User: The target is the Tir chaperone family protein CesT from Roseateles.

Target sequence: MFKSTETLYADLAKTLGVAELPADASGSLELTIGDDSTVILFAEDEYSLMLVAPVMPLPANLDYGLVLWLMRRNFYDSPLAPFRVSCDAAGTLVLWGRVPIEGMSGAALGSLIEALAAQSNLVREELGFGGDAAAEAS

Starting minibinder: SREEALRVLEDLVNDSGLTEEERELLRESKDEARRIIEESDDPREIKKALVMIKIRIKALKLARR

This is the structural model for those sequences.
């Protein structure tokens, strides 16, 4: 039996205790976790679901120590696993994961979403000093 | 459709609640998204362009603290 994003989101809605999870016109689902975390879900294709937690724009004066800290977050045994921290071409720092749609349950997806949100908050807090320093220099 | 995607792009930015300074920081990203929507024949690429704008908007808002 093929599982679709529609079926998976219905299962997630049950897990979260809400009637439905409304995807927007772009086909993505935006979730607010706790007070200030955002996780965005979207199907990359028929087989893969992307989970993305926006963190912040990269600070202008990110020092070497913070860059090294970010690189270490991607090591295989870090608390970030199975997620990754990266920035896109516009310099937006994100945490992301790619999971198969087949075999994913709403409960497992809910756990991944909460873990990703927690890690995005941790990363944002660690990097806030670098961004603050750049703003003061101007 | 292409026309719907362009409307979604405009709505995402206009309804974002971003300051004028933040909208300027987003300008290049929005222009790139518009170009992709206008030029691409791949619906998945168009969807990704819209999702990337959502991601960038949220990152800007989260940086406010």

All structures and effects on binding here are computational predictions, not measurements.

The first step is K47P, where the binder's Lys47 rests against the target's Ser26 and Gly27. Is it likely to make the binder stickier?

Advisor: No, binding is likely about unchanged, so the starting design remains the parent sequence. Pro47 still touches Ser26 but not Gly27, which suggests that the lysine contributes little at this target loop.

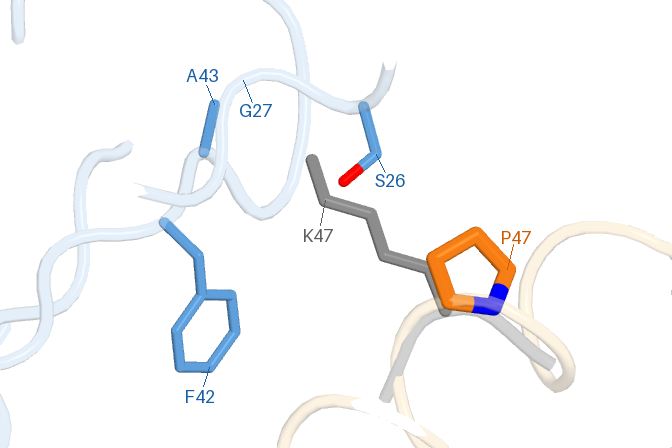
K47P beside target Ser26, Gly27 and Phe42, with the old side chain gray, the new one orange and target residues blue. The close-ups each come from a single predicted structure, whose polar contacts are dashed; the discussion ignores those that don't recur across predictions.

User: The binder's Arg56 forms a salt bridge with target Asp88 and lies against Ala90 and Thr92. Does R56Y enhance binding?

Advisor: No, it is predicted to reduce binding, and the change is dropped. The variant has no reliable placement on the target, so its contacts are unknown. A plausible cause is that neutral tyrosine cannot replace the charge pairing with Asp88.

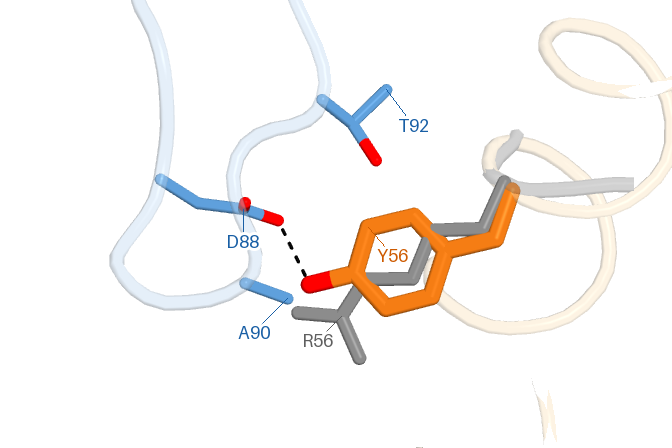
R56Y with target Asp88, Ala90 and Thr92.

User: What is the expected effect of K54R? The binder's Lys54 makes a salt bridge to target Asp24 and a hydrogen bond to Ser28.

Advisor: It is expected to diminish binding, so lysine stays. Arg54 pairs with both Asp24 and Glu30 of the target, but the bond to Ser28 disappears. Positive charge alone seems insufficient, and lysine's compact tip may fit among these polar groups better than arginine's broad one.

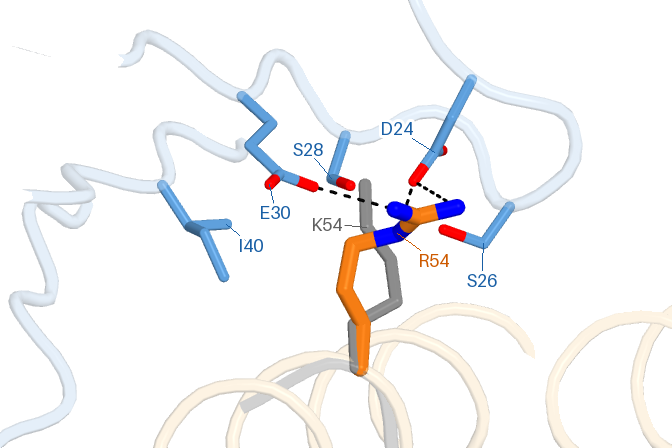
K54R with target Asp24, Ser28 and Glu30.

User: The next step combines K47Y, V51L, A59E and L62F. On the target, Lys47 meets Ser26 and Gly27, Val51 meets Phe42, Ala59 meets Met56, and Leu62 meets Pro54 and Arg124. Is the binder likely to become stickier?

Advisor: No, likely far less sticky, and none of these changes is kept. No dependable bound structure emerges. Glutamate may be unwelcome beside the target's nonpolar Met56, but its effect cannot be separated from the others.

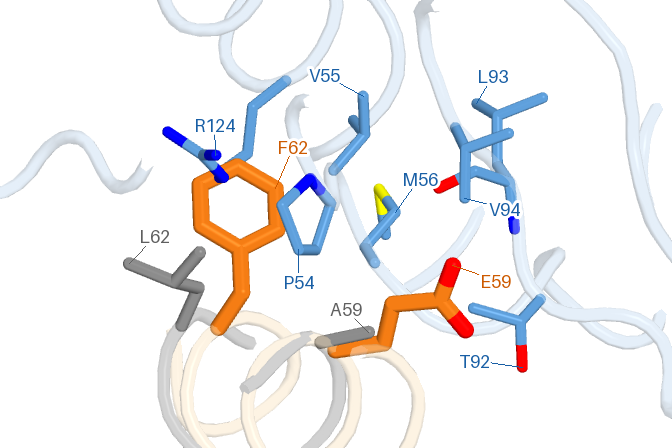
L62F and A59E laid onto the parent's pose, near target Pro54, Met56 and Arg124.

User: Does a variant with S29G, R56Y, K58E and L62F enhance binding? The binder's Ser29, in its second helix, grazes target Ala90. Its Lys58 forms a salt bridge with target Glu30 and lies along Thr38 and Pro54, while Arg56 and Leu62 sit as before.

Advisor: No, predicted binding falls sharply, and the parent sequence stands. The complex is too uncertain to show contacts. R56Y is already unfavorable alone, and Glu58 could add repulsion from Glu30, though the share of each change is unknown.

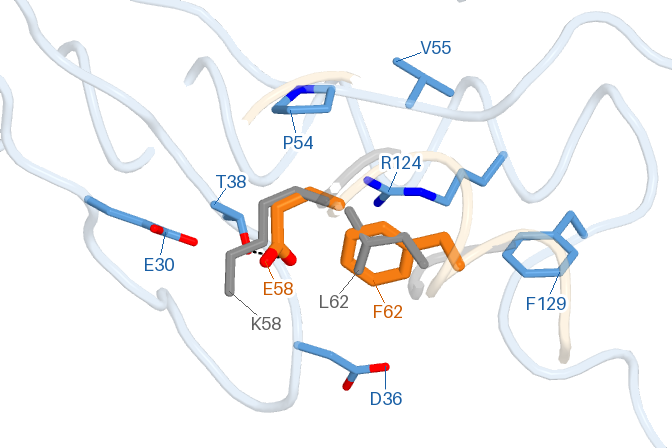
K58E and L62F with target Glu30, Thr38, Pro54 and Arg124.

User: What effect is expected from K54Y, which replaces the lysine that bonds with target Asp24 and Ser28?

Advisor: It is expected to diminish binding greatly, and it is discarded. The binder no longer settles into a clear position. Tyrosine removes the charge and adds a bulky ring, which may explain why it fares worse than arginine beside this acidic patch.

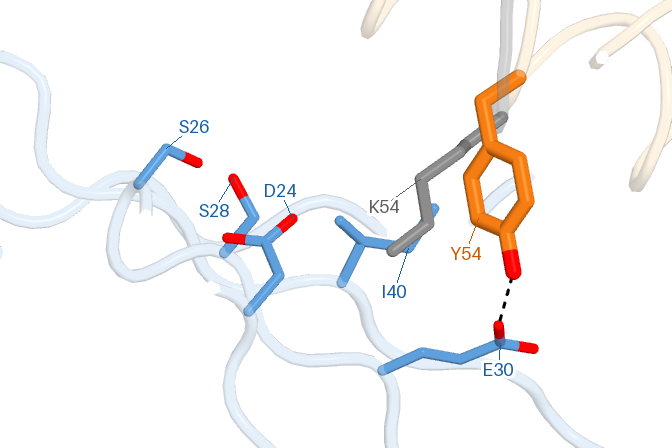
K54Y with target Asp24, Ser28 and Glu30.

User: R56F replaces the arginine that reaches target Asp88, Ala90 and Thr92. Is it likely to make the binder stickier?

Advisor: No, likely less sticky, so arginine remains. Phe56 touches only Ala90. As with tyrosine, an aromatic ring seems a poor exchange for the salt bridge.

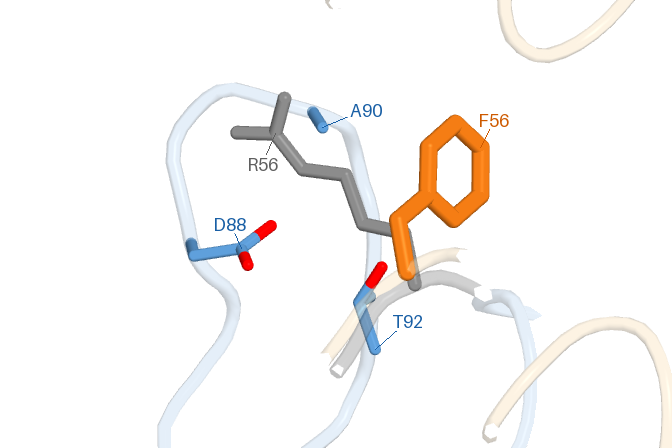
R56F with target Asp88, Ala90 and Thr92.

User: The binder's Ala63, near the end of its third helix, sits against target Pro57. Does A63G enhance binding?

Advisor: Yes, it is predicted to enhance binding, and this variant becomes the parent sequence. Gly63 only brushes the target's Val55, Met56 and Pro57, so the contacts do not explain the gain. Losing the methyl group might let the helix end settle more comfortably.

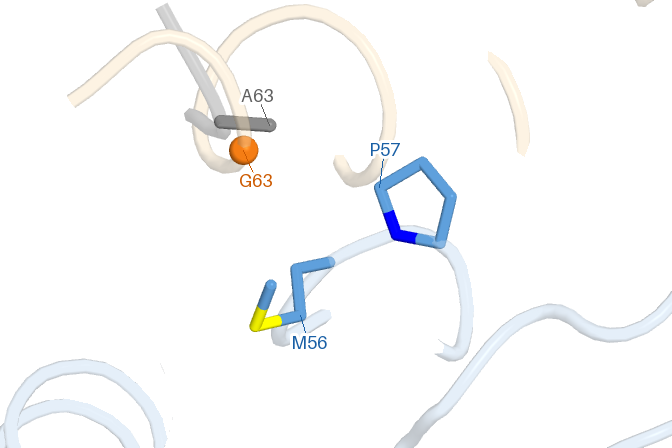
A63G with target Met56 and Pro57.

User: What is the expected effect of K47Q, V51I, L60D and L62Y together? In the parent sequence, these binder positions touch target Ser26, Phe42, Pro57, and Pro54 with Arg124, respectively.

Advisor: They are expected to diminish binding and are not carried forward. Gln47 hydrogen-bonds to Ser26, Ile51 stays on Phe42, and Asp60 hardly reaches Pro57. Tyr62 leaves Pro54, lies against the target's Asp36, Ser37 and Arg124, and hydrogen-bonds to Thr38. Elsewhere, binder Arg56 loses its salt bridge to Asp88. That loss may outweigh the new bonds, but it cannot be traced to a particular change.

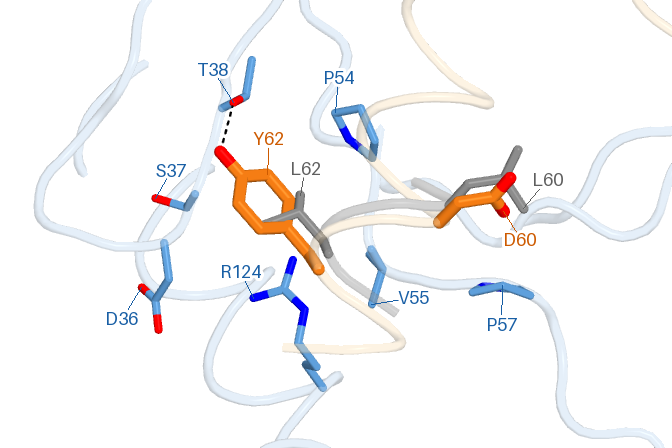
L62Y and L60D with target Asp36, Thr38, Pro57 and Arg124.

User: Are K47L and A59M likely to make the binder stickier? Lys47 touches target Ser26, and Ala59 touches target Met56.

Advisor: No, likely much less sticky, so both are set aside. No trustworthy binding arrangement is found. Since position 47 tolerates even proline, crowding by the larger methionine at 59 is the more plausible cause, although neither change is tested alone.

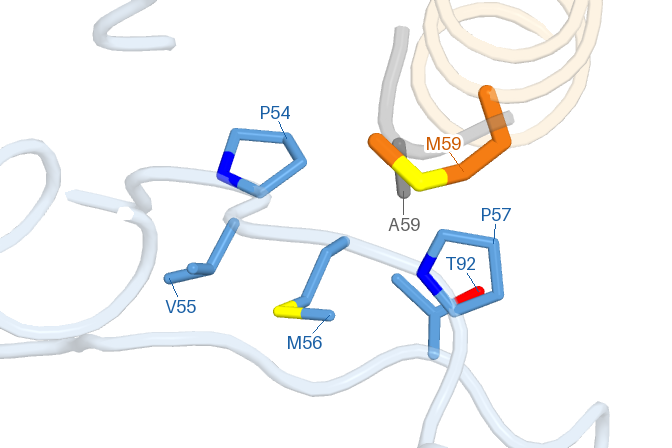
A59M with target Pro54, Met56 and Pro57.

User: The binder's Leu62 leans on target Pro54 and Arg124. Does L62I enhance binding?

Advisor: No, it greatly reduces predicted binding and is rejected. Ile62 touches the same residues, so the contacts offer no explanation. Isoleucine branches closer to the backbone than leucine does, which might fit poorly at this point in the helix.

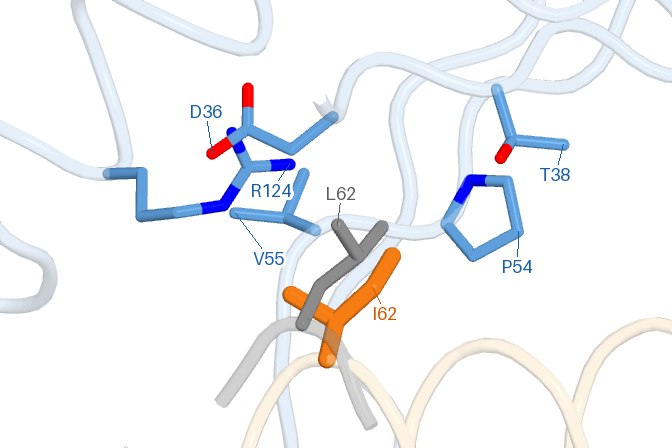
L62I with target Thr38, Pro54 and Arg124.

User: What should be expected from R56M, at the arginine that pairs with target Asp88 and touches Ala90 and Thr92?

Advisor: Binding is expected to diminish, so the parent sequence is unchanged. Met56 preserves the contacts with Ala90 and Thr92 but cannot form the salt bridge. Together with the aromatic replacements, this points to charge as an important part of arginine's contribution.

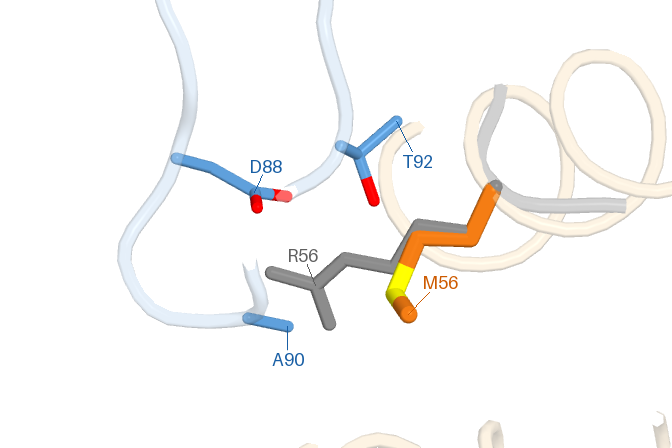
R56M with target Asp88, Ala90 and Thr92.

User: This step makes L50V, K54V, I55T and R56K. The binder's Leu50 touches target Ser26, and its Ile55 rests on target Val52 and Pro54, while Lys54 and Arg56 pair with Asp24 and Asp88. Is the result likely to be stickier?

Advisor: No, likely far less sticky, and the set is dropped. Val50 has no lasting contact, Val54 only skims target Glu30 and Ile40, and Thr55 keeps Pro54 but loses Val52. Lys56 retains the Asp88 salt bridge and hydrogen-bonds to Thr92. Elsewhere, binder Lys48 gains a salt bridge to target Glu44, while Lys58 no longer nestles against Glu30 and Thr38. Losing the charge at 54 and nonpolar contact at 55 probably outweighs the gains, though the causes are entangled.

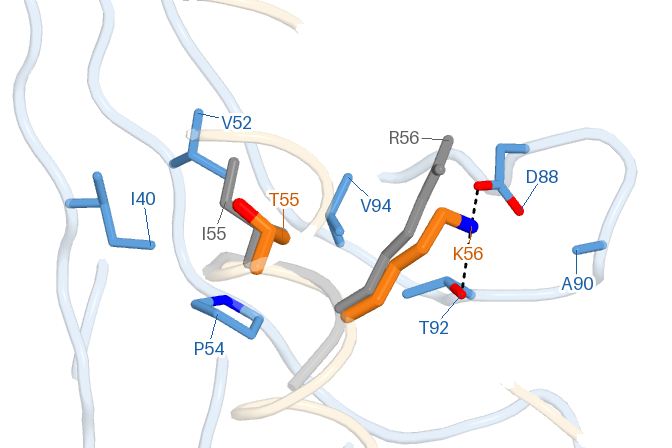
I55T and R56K with target Val52, Pro54, Asp88 and Thr92.

User: Does combining R44P, K48R, A59L and L62I enhance binding? The binder's Arg44 lightly touches target Glu44 and Asp45, and Lys48 has no consistent partner. Ala59 meets target Met56, and Leu62 meets Pro54 and Arg124.

Advisor: No, a large reduction is predicted, and the parent sequence stays. The variant cannot be placed with any certainty. L62I alone causes a large drop, and a helix-disrupting proline at 44 or extra bulk at 59 could compound it.

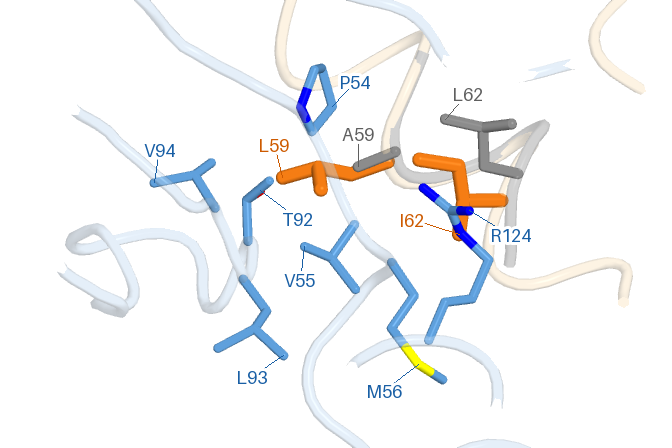
L62I and A59L laid onto the parent's pose, near target Pro54, Met56 and Arg124.

User: What is the expected effect of K58Q with L62Q? Lys58 pairs with target Glu30 and touches Thr38 and Pro54, while Leu62 touches target Pro54 and Arg124.

Advisor: They are expected to enhance binding, and both join A63G in the parent sequence. Gln58 keeps the same neighbors and trades the salt bridge for hydrogen bonds to Glu30 and Thr38. Gln62 hydrogen-bonds to the target's Thr38, Arg124 and Asp36 backbone, and binder Arg65 now rests against Arg124. Glutamine's amide can both donate and accept hydrogen bonds, which probably suits this patch of mixed charges. The credit belongs to the pair, since neither appears alone.

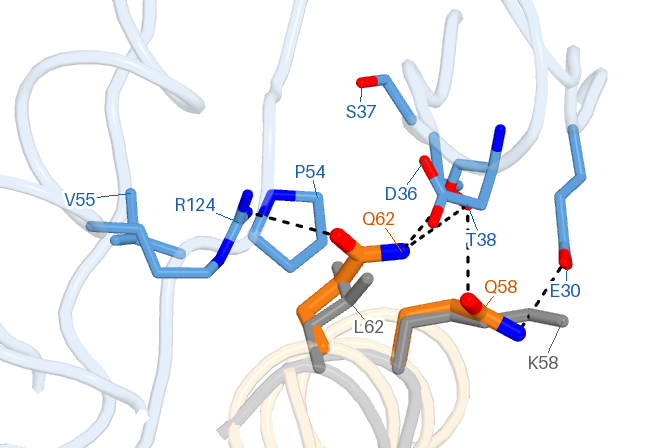
L62Q and K58Q with target Glu30, Asp36, Thr38 and Arg124.

User: The binder's Leu50 lies against target Ser26. Is L50W likely to make it stickier?

Advisor: No, binding is likely about the same, so the parent sequence keeps leucine. Trp50 also touches only Ser26, and binder Met52 loses its contact with target Asp88. There seems to be room for the large ring but little more for it to grip.

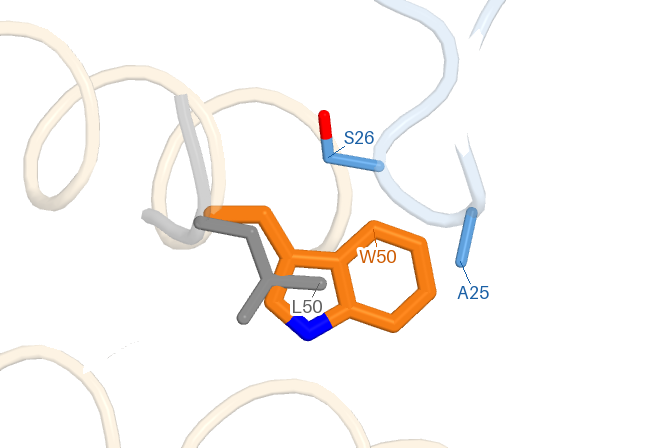
L50W with target Ala25 and Ser26.

User: Does the variant with K47Q, L50W, V51I and L60I enhance binding? Lys47 and Leu50 touch target Ser26, Val51 sits on target Phe42, and Leu60 now only grazes target Pro57.

Advisor: Yes, it is predicted to enhance binding, and all these changes enter the parent sequence. Gln47 hydrogen-bonds to the Ser26 backbone, and Ile51 reaches target Ser28 as well as Phe42. Trp50 stays on Ser26, Ile60 remains marginal at Pro57, and Met52 again leaves Asp88.

L50W makes little difference alone, so the new hydrogen bond and fuller contact at 51 are plausible contributors, though neither is isolated. Both K47Q and V51I also appear in the unfavorable set with L60D and L62Y, a reminder that a combination's outcome need not apply to each member.

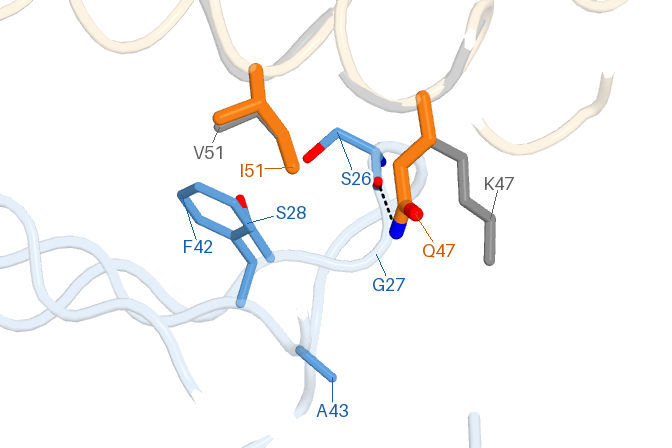
V51I and K47Q with target Ser26, Ser28 and Phe42.

User: Which design is best overall, and what does this target want from a binder?

Advisor: The best design carries K47Q, L50W, V51I, K58Q, L60I, L62Q and A63G. It is predicted to bind far better than the starting design, with a confidently modelled interface.

Final sequence: SREEALRVLEDLVNDSGLTEEERELLRESKDEARRIIEESDDPREIQKAWIMIKIRIQAIKQGRR

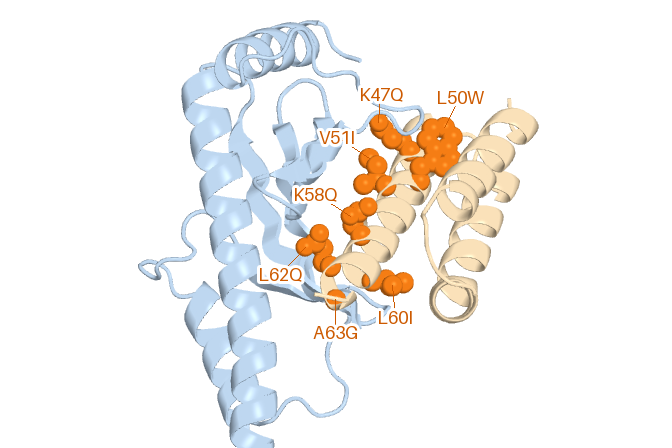
The final complex, with the target pale blue, the binder pale orange and side chains that differ from the start as orange spheres.

The predictions favor an interface carried by the binder's third helix, with positive charges facing the target's acidic residues. Lysine is preferred at 54, where it ends up pairing with Asp24 and Glu30 and hydrogen-bonding to Ser28. Arginine is preferred at 56, opposite Asp88. Nonpolar contact comes from the binder's Ile51 on Phe42, Ile55 on Val52 and Pro54, and the small Ala59 on Met56.

Toward the end of the helix, the predictions favor glutamines at 58 and 62, bonding around target Thr38, and glycine at 63. Just beyond, binder Arg65 forms a salt bridge with target Asp36 and a hydrogen bond with Asn121, despite lying near the like-charged Arg124. Positions 47 and 50 look more permissive, with glutamine at 47 offering a bond to the target's backbone.

The predictions argue against arginine or tyrosine at 54, uncharged replacements at 56, and isoleucine at 62. Larger side chains at 59 and acidic ones at 58 through 60 also look risky, although that evidence comes only from combined changes.